Designing a minibinder against a bacterial 16S rRNA methyltransferase

Our target was the bacterial 16S rRNA (uracil(1498)-N(3))-methyltransferase.

Target sequence: METLEEPPPPPLPVHLVLALPRPRMLARTLEHVTALGVKEITLLHTKRVEKSYWQSPELRPDKIHQHLLLGLEQARDTQLPIVTLSKGFRPFLEQQLPGLLSQRRGLLAHPGMPNACPRNINEPTLLLVGPEGGFINWEVEQLLAAGCEGMHLGPRILRVETAVTALLSRLF

Starting binder: MSSQIEKRIKEIKEALEKGENVEITLKADEDSAEFVFELHKNIDAFYSIKLTSDGIIKVSIRKHDKQ

Structure prediction before any mutation:
């Protein structure tokens, strides 16, 4: 009789929309969020994302795959995340965001928002995180108008990698 | 970039210019990864790239409404 095996950890109920960070931070962030149980990731162009980041070898599918696998191995998880590249903010806003919000609570992480990041939610969530310089005001306005709720992670300025992991840990 | 990759990119550009959406399914190997990388470097469009656990890369490409 074989021993009982532990099932992999359940996925987090979140689709992460992450403004494309610089290549080294992208690699670490993919590994970390995968280890935390994120299974749906969109990498998004926003105004303060450097266009050159889209030319990085880290965006090769095999490189992305390697970082996801490292995260799965660390967490003893078996389910590979789906990664989508969205190279334009306005096309994302018009053509992807409505579908993503139809079944998910949209949470926009941005400094200066009136409400703090909620805790221990258990519903399907769309989490949007901006680049190191943040979303510009116009982008924030569009995301809020589309139905996202703004939230902050306290008074400290955090690197994107740190902010994403802290948000995921607090939310779920 | 190989001449075969260049030919495929040209065909995709032409389809997008005609208003067609492009769907491509590839095996997850080194040549396909290079093709996908060269593709999004050379065509300014909206991309969805999905990696599945069974070793398949699925690419959807749509023209932006404007640049």
């Amino acid at each position: 009789m074989e021993t009982l095996e532990e099932p992999p950890p359940p996925p987090l109920p979140v689709h992460l929309v992450l403004a494309l960070p610089r290549p080294r931070m992208l690699a670490r962030t993919l590994e970390h969020v995968t280890a935390l149980g994120v299974k749906e990731i969109t990498l998004l162009h926003t105004k303060r994302v450097e266009k050159s980041y889209w030319q990085s070898p880290e965006l090769r599918p095999d490189k992305i795959h390697q970082h996801l696998l490292l995260g799965l191995e660390q967490a003893r998880d078996t389910q590979l995340p789906i990664v989508t590249l969205s190279k334009g903010f306005r096309p994302f806003l018009e053509q992807q965001l409505p579908g993503l919000l139809s079944q998910r609570r949209g949470l926009l992480a941005h400094p200066g928002m009136p409400n703090a990041c909620p805790r221990n939610i258990n519903e399907p969530t769309l989490l949007l995180v901006g680049p190191e310089g943040g979303f510009i005001n116009w982008e924030v306005e569009q995301l809020l108008a589309a139905g996202c709720e703004g939230m902050h992670l306290g008074p400290r300025i955090l690197r994107v990698e740190t902010a994403v992991t802290a948000l995921l840990s607090r939310l779920f | 970039m190989s001449s075969q990759i260049e030919k495929r990119i040209k065909e995709i550009k032409e389809a997008l210019e005609k208003g067609e959406n492009v769907e491509i399914t590839l095996k997850a190997d080194e040549d396909s990864a290079e093709f996908v990388f060269e593709l999004h470097k050379n065509i300014d469009a909206f991309y969805s790239i999905k990696l599945t656990s069974d070793g398949i890369i699925k690419v959807s490409i749509r023209k932006h409404d404007k640049q």

All the structures and binding effects described here were predicted by computation, and none was measured.

The first mutant carried Phe37→Lys and His40→Lys, both in the binder's second helix. Set against its parent, the starting design, it was predicted to bind more weakly. Phe37 had rested on the target's Gln55, Ser56 and Arg60, and His40 on its Trp54, Leu85 and Lys87. With the lysines, no reliable pose emerged. Trading rings for positive charges beside an arginine and a lysine probably suited this surface poorly.

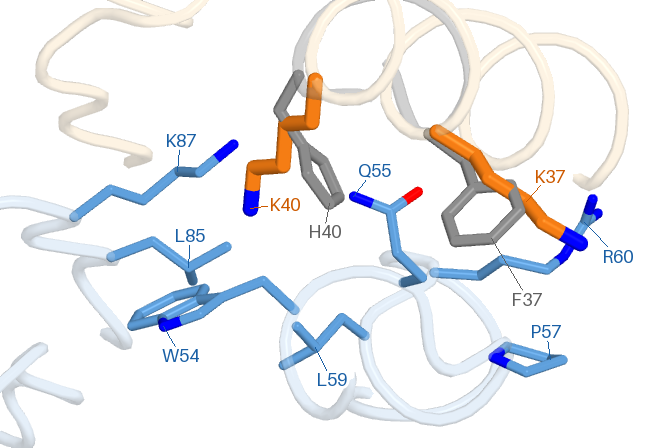
Phe37→Lys and His40→Lys laid onto the parent's pose, with old side chains gray, new ones orange, and target residues, including Trp54, Arg60 and Lys87, blue. These views use one predicted model apiece and draw its polar contacts as dashes; the text follows the consensus of the predictions, so the two can differ.

Next came Phe46→Met and Tyr47→Pro, in the binder's second strand. This mutant was modelled to engage the target less tightly than the parent. Phe46 had lain against the target's Ser86, Pro91 and Gln96, while Tyr47 only grazed its Thr84 and Leu85. The mutant could not be placed with confidence. Proline lacks the backbone NH used in strand pairing, but losing the Phe46 ring may also have mattered.

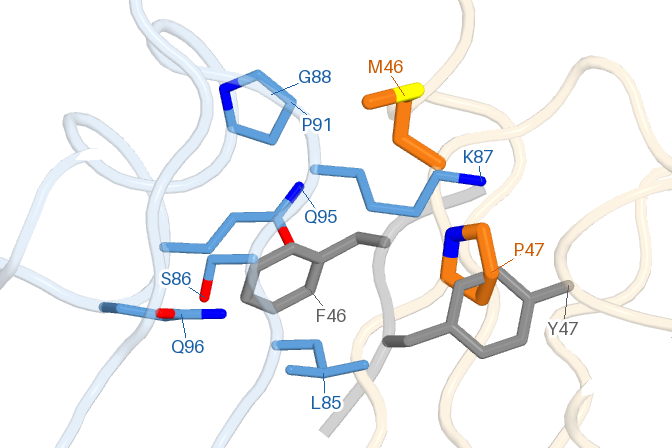
Phe46→Met and Tyr47→Pro near target Leu85, Ser86, Pro91 and Gln96.

Ala33→Ser with Glu34→Asp, in the second helix, was predicted to enhance affinity over the parent. Ser33 kept alanine's contact with target Asp62 and added a hydrogen bond to that residue's backbone. Where Glu34 had hardly touched target Arg60, the shorter Asp34 formed a salt bridge. Binder Ile49 also settled against target Leu85. Either new polar contact could have helped, and both mutations went forward in the new parent.

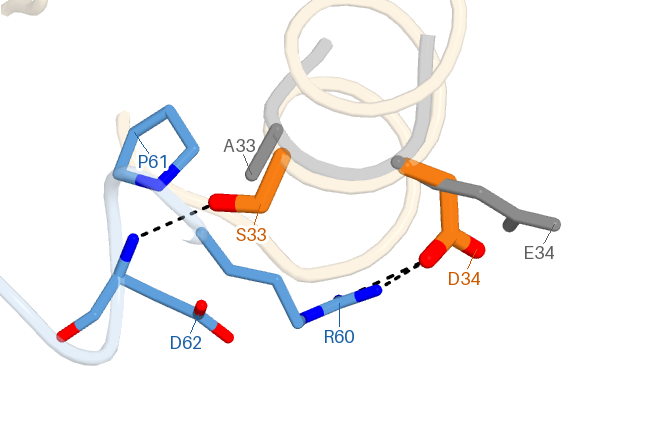
Ala33→Ser and Glu34→Asp beside target Arg60, Pro61 and Asp62.

So, how did Phe37→Gly with Ser48→Gln compare with that parent? Its predicted binding was weaker. Phe37 had covered the target's Gln55, Ser56, Pro57, Leu59 and Arg60, and glycine held on to none of them. On the binder's strand, Gln48 leaned on target Thr84, which serine had only brushed. That gain apparently could not make up for the missing ring, and glycine may also have loosened the helix.

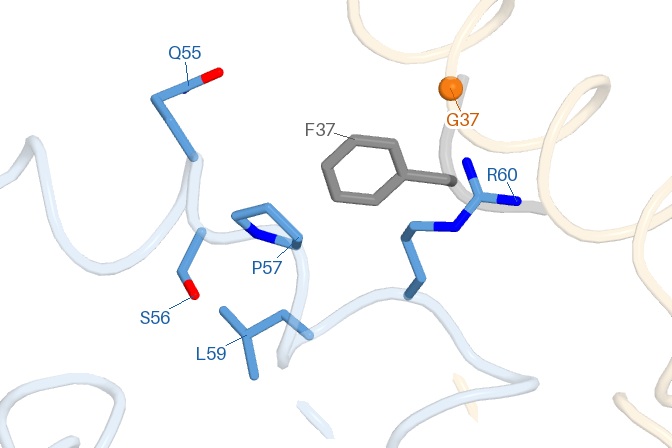
Phe37→Gly facing target Gln55, Ser56, Pro57, Leu59 and Arg60.

The binder bearing Val36→Met and Phe46→Met was computed to hold the target far less tightly than the parent. From the helix, Val36 had touched target Pro61, while Phe46 had sat among the target's Ser86, Pro91, Phe92 and Gln95. No dependable complex was found. Flexible methionines may have been poor substitutes for a compact branch and a flat ring, though their effects could not be separated.

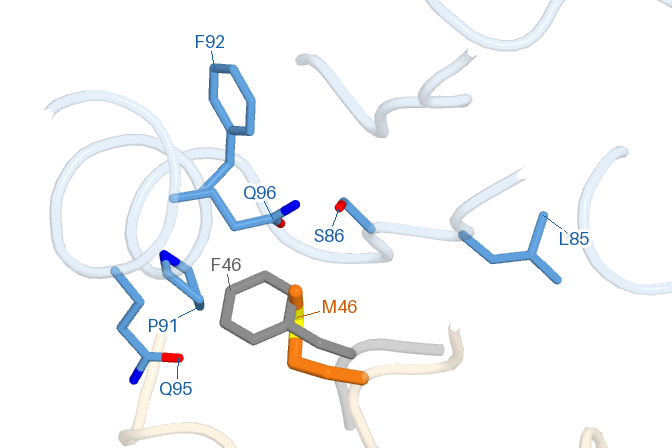
Phe46→Met with target Ser86, Pro91, Phe92 and Gln95.

Ser33→Arg with Phe46→Ile was predicted to reduce affinity greatly relative to the parent. Ser33 had hydrogen-bonded to the backbone of target Asp62, and Phe46 had covered the patch around target Pro91. Again the mutant's placement was uncertain, so we could only infer causes: a long cation may have been unwelcome near target Arg60, and isoleucine offered no aromatic face.

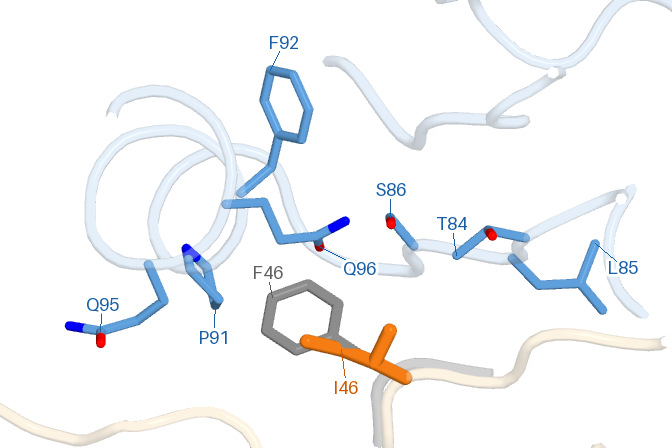
Phe46→Ile near target Ser86, Pro91, Phe92 and Gln95.

Then came Lys41→Tyr with Phe46→Leu. Versus the parent, the prediction was weaker binding. In the helix, Lys41 had scarcely reached target Lys87, whereas Tyr41 lay against target Gln55. Leu46, however, met only target Gln96, giving up the patch around Pro91. That suggested that hydrophobicity alone was not enough at binder position 46, and that the ring's shape counted.

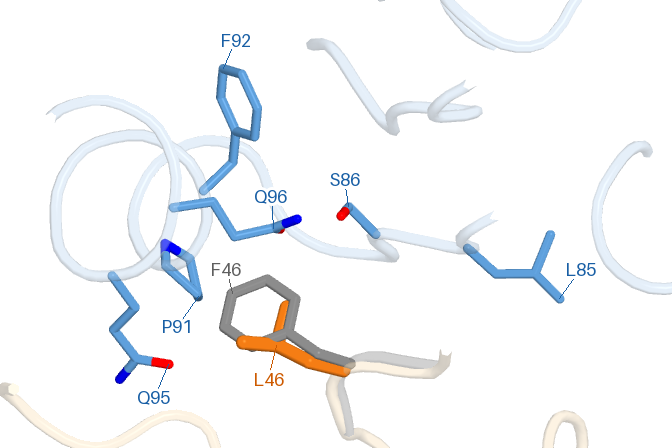
Phe46→Leu beside target Pro91, Phe92, Gln95 and Gln96.

With His40→Phe and Lys66→Asp, the binder was expected to engage the target about as tightly as the parent. Phe40 kept histidine's contacts with target Trp54, Leu85 and Lys87 and added Leu59, but lost the hydrogen bond to the Trp54 backbone. In the binder's tail, Asp66 lost the backbone hydrogen bond that lysine had made to target Gln95. Gains and losses may have cancelled, or each may have been small. The parent was retained.

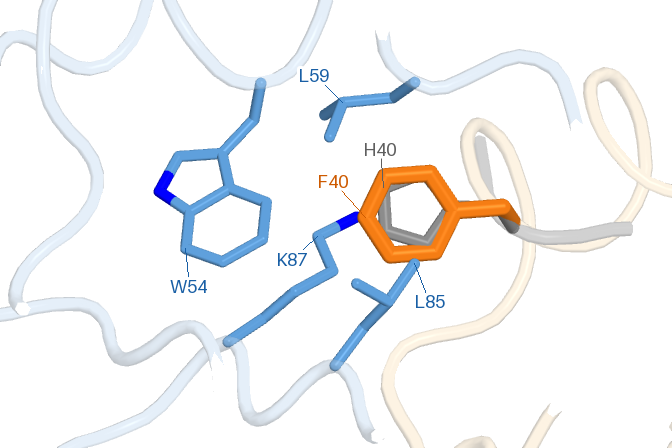
His40→Phe among target Trp54, Leu59, Leu85 and Lys87.

Tyr47→Ile and Leu51→Val, both in the second strand, were together predicted to raise affinity above the parent's. Ile47 kept the backbone pairing with target Leu85 but lost tyrosine's packing there, and Val51 retained target His65 while releasing Ile64. Elsewhere, binder Ile43 gained a backbone hydrogen bond to target Lys87, and binder Ile49 moved from target Leu85 to Pro61. Beta-branched residues favor strands, so the benefit may have come from a better-seated backbone. This mutant became the parent.

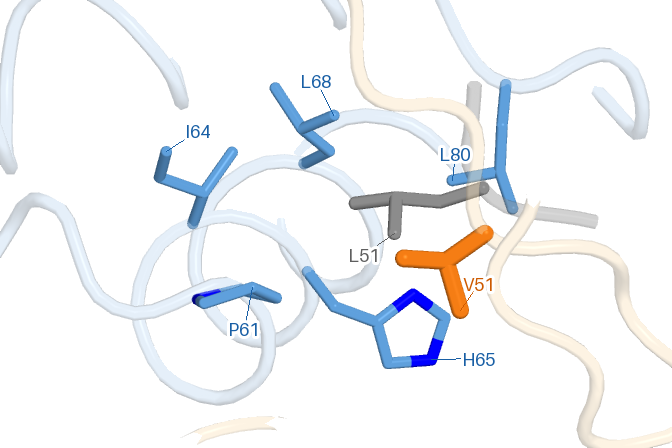
Leu51→Val near target Pro61, Ile64 and His65.

What about Ile49→Ala with His64→Ile? Against the new parent, its computed binding was far weaker. Ile49 had pressed on target Pro61 while pairing its backbone with target Val83, and the binder's loop residue His64 had touched target Pro91. The mutant had no trustworthy pose. Alanine could still pair as a strand in principle, so lost side-chain packing at either site was a plausible cause.

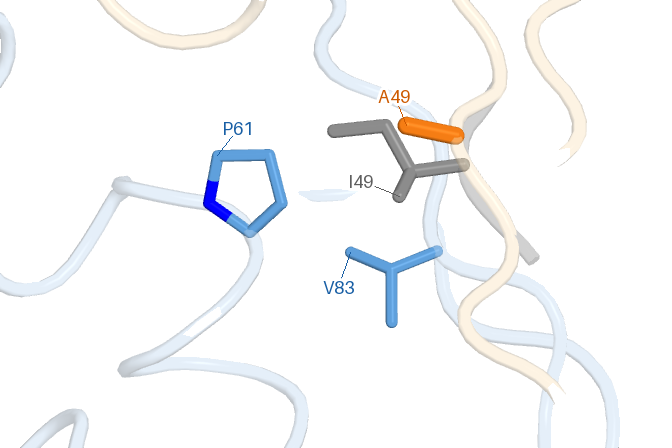
Ile49→Ala laid onto the parent's pose, with target Pro61 and Val83.

The binder carrying the loop mutations Ala45→Leu and Gln67→Met was modelled to bind less tightly than the parent. Leu45, like alanine, only skimmed target Leu85, and now Lys87 too. Met67 just reached target Glu94, where glutamine had made no lasting contact. Meanwhile, hydrogen bonds from binder His40 to target Lys87 and from binder Ser48 to target Thr84 disappeared. The added hydrophobic bulk seemed to buy almost no packing.

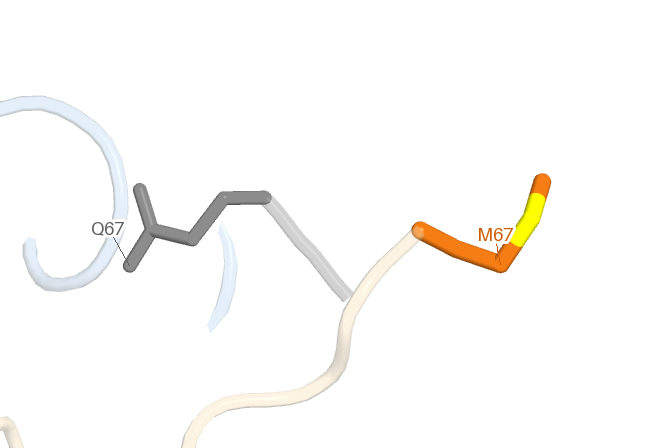
Gln67→Met with the parent laid onto the new pose and no target residue near enough to draw.

Phe37→Ile with Ile49→Trp was predicted to cut affinity sharply compared with the parent. Ile37 kept target Leu59 and Arg60 but lost Ser56. Trp49 preserved the contacts with target Pro61 and Val83 and even reached Ile64. Yet binder His40 and Ile43 lost their hydrogen bonds to target Lys87, as did binder Ser48 to target Thr84. Perhaps the large indole, the smaller helix residue or both had unsettled the neighboring interface.

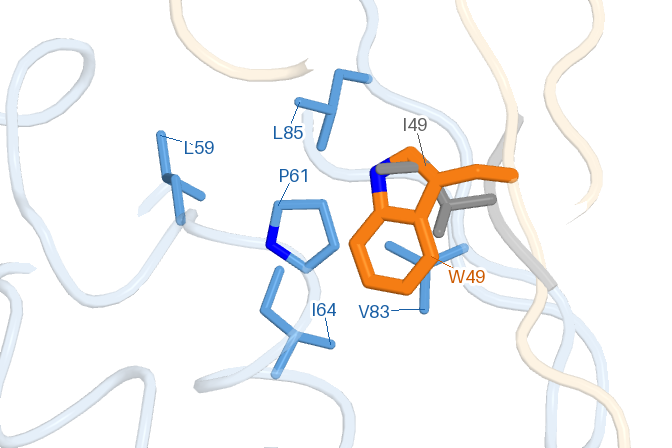
Ile49→Trp beside target Pro61, Ile64, Val83 and Leu85.

Another mutant combined Phe46→His with the reversion Ile47→Tyr. Measured only in silico against the parent, its predicted binding was far weaker. Of phenylalanine's target partners, Ser86, Pro91, Gln95 and Gln96, histidine kept just Gln96. Tyr47 still paired with target Leu85, but the contacts that binder Ile43 and Ile49 had gained earlier were undone. A smaller, polar ring probably served position 46 poorly, and the reversion may have added to the cost.

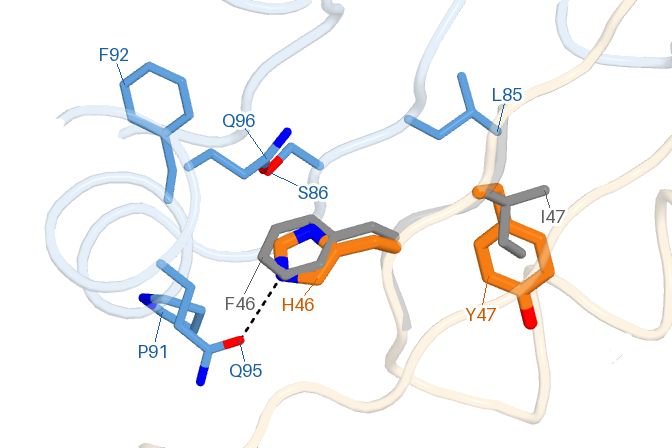
Phe46→His and Ile47→Tyr near target Leu85, Ser86, Pro91 and Gln96.

Bearing Ala45→Phe and Thr52→Val, the binder was expected to grip the target less tightly than the parent. Before and after, loop position 45 made only glancing contact with target Leu85, and strand position 52 with target Leu80. Binder Ser48 gained packing on target Thr84, while binder Ile49 came away from target Pro61. The contacts at the mutated sites did not explain the decline.

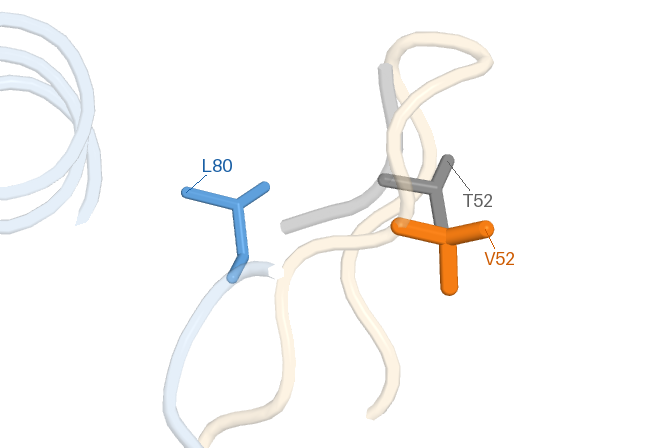
Thr52→Val next to target Leu80.

Ala28→Phe with Val51→Ile was predicted to enhance affinity greatly over the parent. Ala28, in a binder loop, had made no stable contact, but Phe28 lay across target Pro61, Asp62 and His65. Ile51 left His65 for Pro61 and paired its backbone with target Val83. The pose shifted and the strand pairing slid along, so that binder Ile49 now paired with target Leu85 and binder Ile47 with target Lys87. Binder Phe37 and His40 gave up some contacts, but fuller burial of target Pro61 plausibly outweighed that. Both mutations were carried forward.

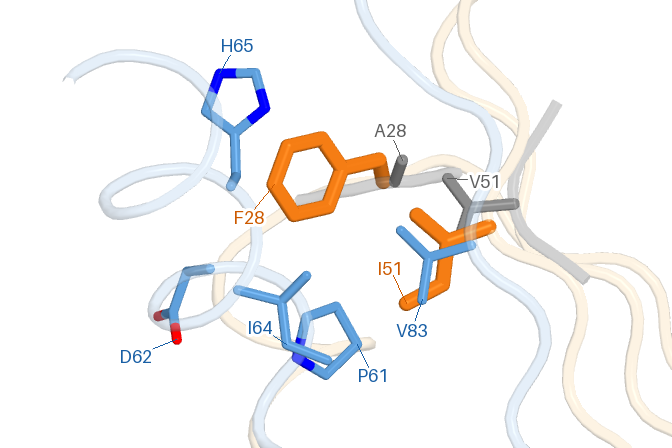
Ala28→Phe and Val51→Ile near target Pro61, Asp62, His65 and Val83, with the parent laid onto the new pose.

And Glu30→Asp with Lys41→Glu, both in the second helix? Beside this parent, the modelled binding was far weaker. Either acid at position 30 only brushed target Arg60, while Glu41 largely lost lysine's packing on target Gln55. The pose moved again, breaking the backbone pairing between binder Ile47 and target Lys87. That rearrangement may have cost more than the modest local changes did.

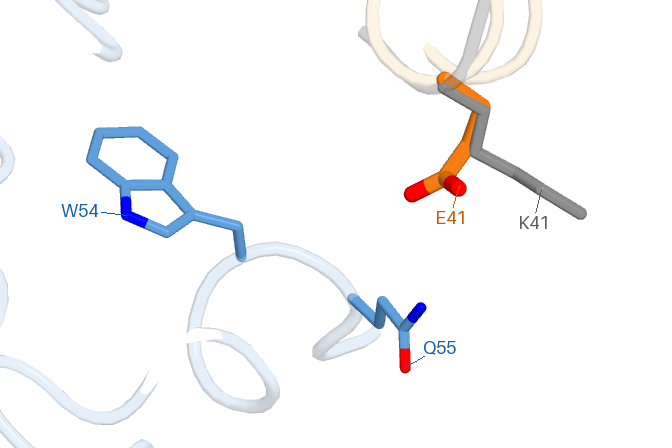
Lys41→Glu by target Trp54 and Gln55, with the parent laid onto the new pose.

The binder with Val36→Met and Lys50→Leu was predicted to engage the target far less tightly than the parent. Both positions kept their partners, Met36 on target Pro61 and Leu50 on target Ile82. Nearby, binder Ser33 lost target Pro61 and exchanged its hydrogen bond to the Asp62 backbone for another to that residue, and binder Phe37 moved from target Pro57 to Gln55. Methionine may have crowded the helix, but the contacts did not readily account for so large a drop. The parent stayed.

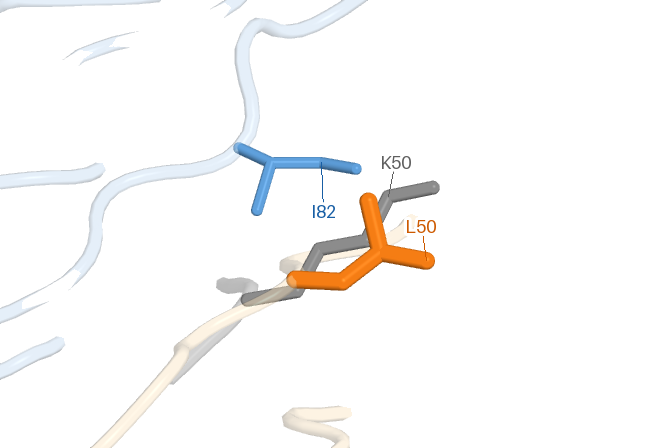
Lys50→Leu against target Ile82.

The best design overall therefore carried Ala28→Phe, Ala33→Ser, Glu34→Asp, Tyr47→Ile and Leu51→Ile, the last by way of valine. It was predicted to bind far better than the starting design, through a confidently modelled interface.

Final binder: MSSQIEKRIKEIKEALEKGENVEITLKFDEDSSDFVFELHKNIDAFISIKITSDGIIKVSIRKHDKQ

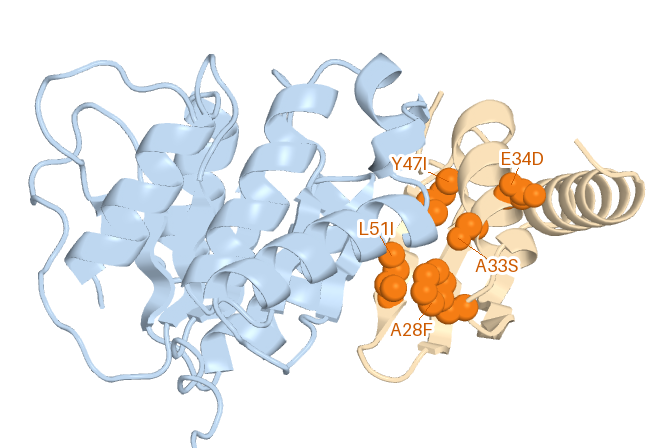
The final complex, with the target pale blue, the binder pale orange and the side chains that differ from the start as orange spheres.

So what did this target want? The predictions favored a hydrophobic collar around its Pro61, built from an aromatic ring at binder position 28 and the branched side chains of Val36, Ile51 and Ile57. They favored a beta-branched strand, with binder Ile47, Ile49 and Ile51 pairing with target Lys87, Leu85 and Val83. Along the binder's helix, they favored a small hydrogen-bonding residue at 33 for target Asp62, a short acid at 34 for target Arg60, phenylalanine at 37, a histidine or phenylalanine ring at 40 for target Trp54, and lysine at 41. Phenylalanine at binder position 46 covered target Pro91, and every mutant that replaced it fared worse.

The predictions disfavored binders with lysines at 37 and 40, proline in the pairing strand, methionine at 36, a much smaller or larger residue at 49, or extra hydrophobic bulk at 45, where there was little to touch. Because the mutations all came in pairs, each preference at a single position remained an inference.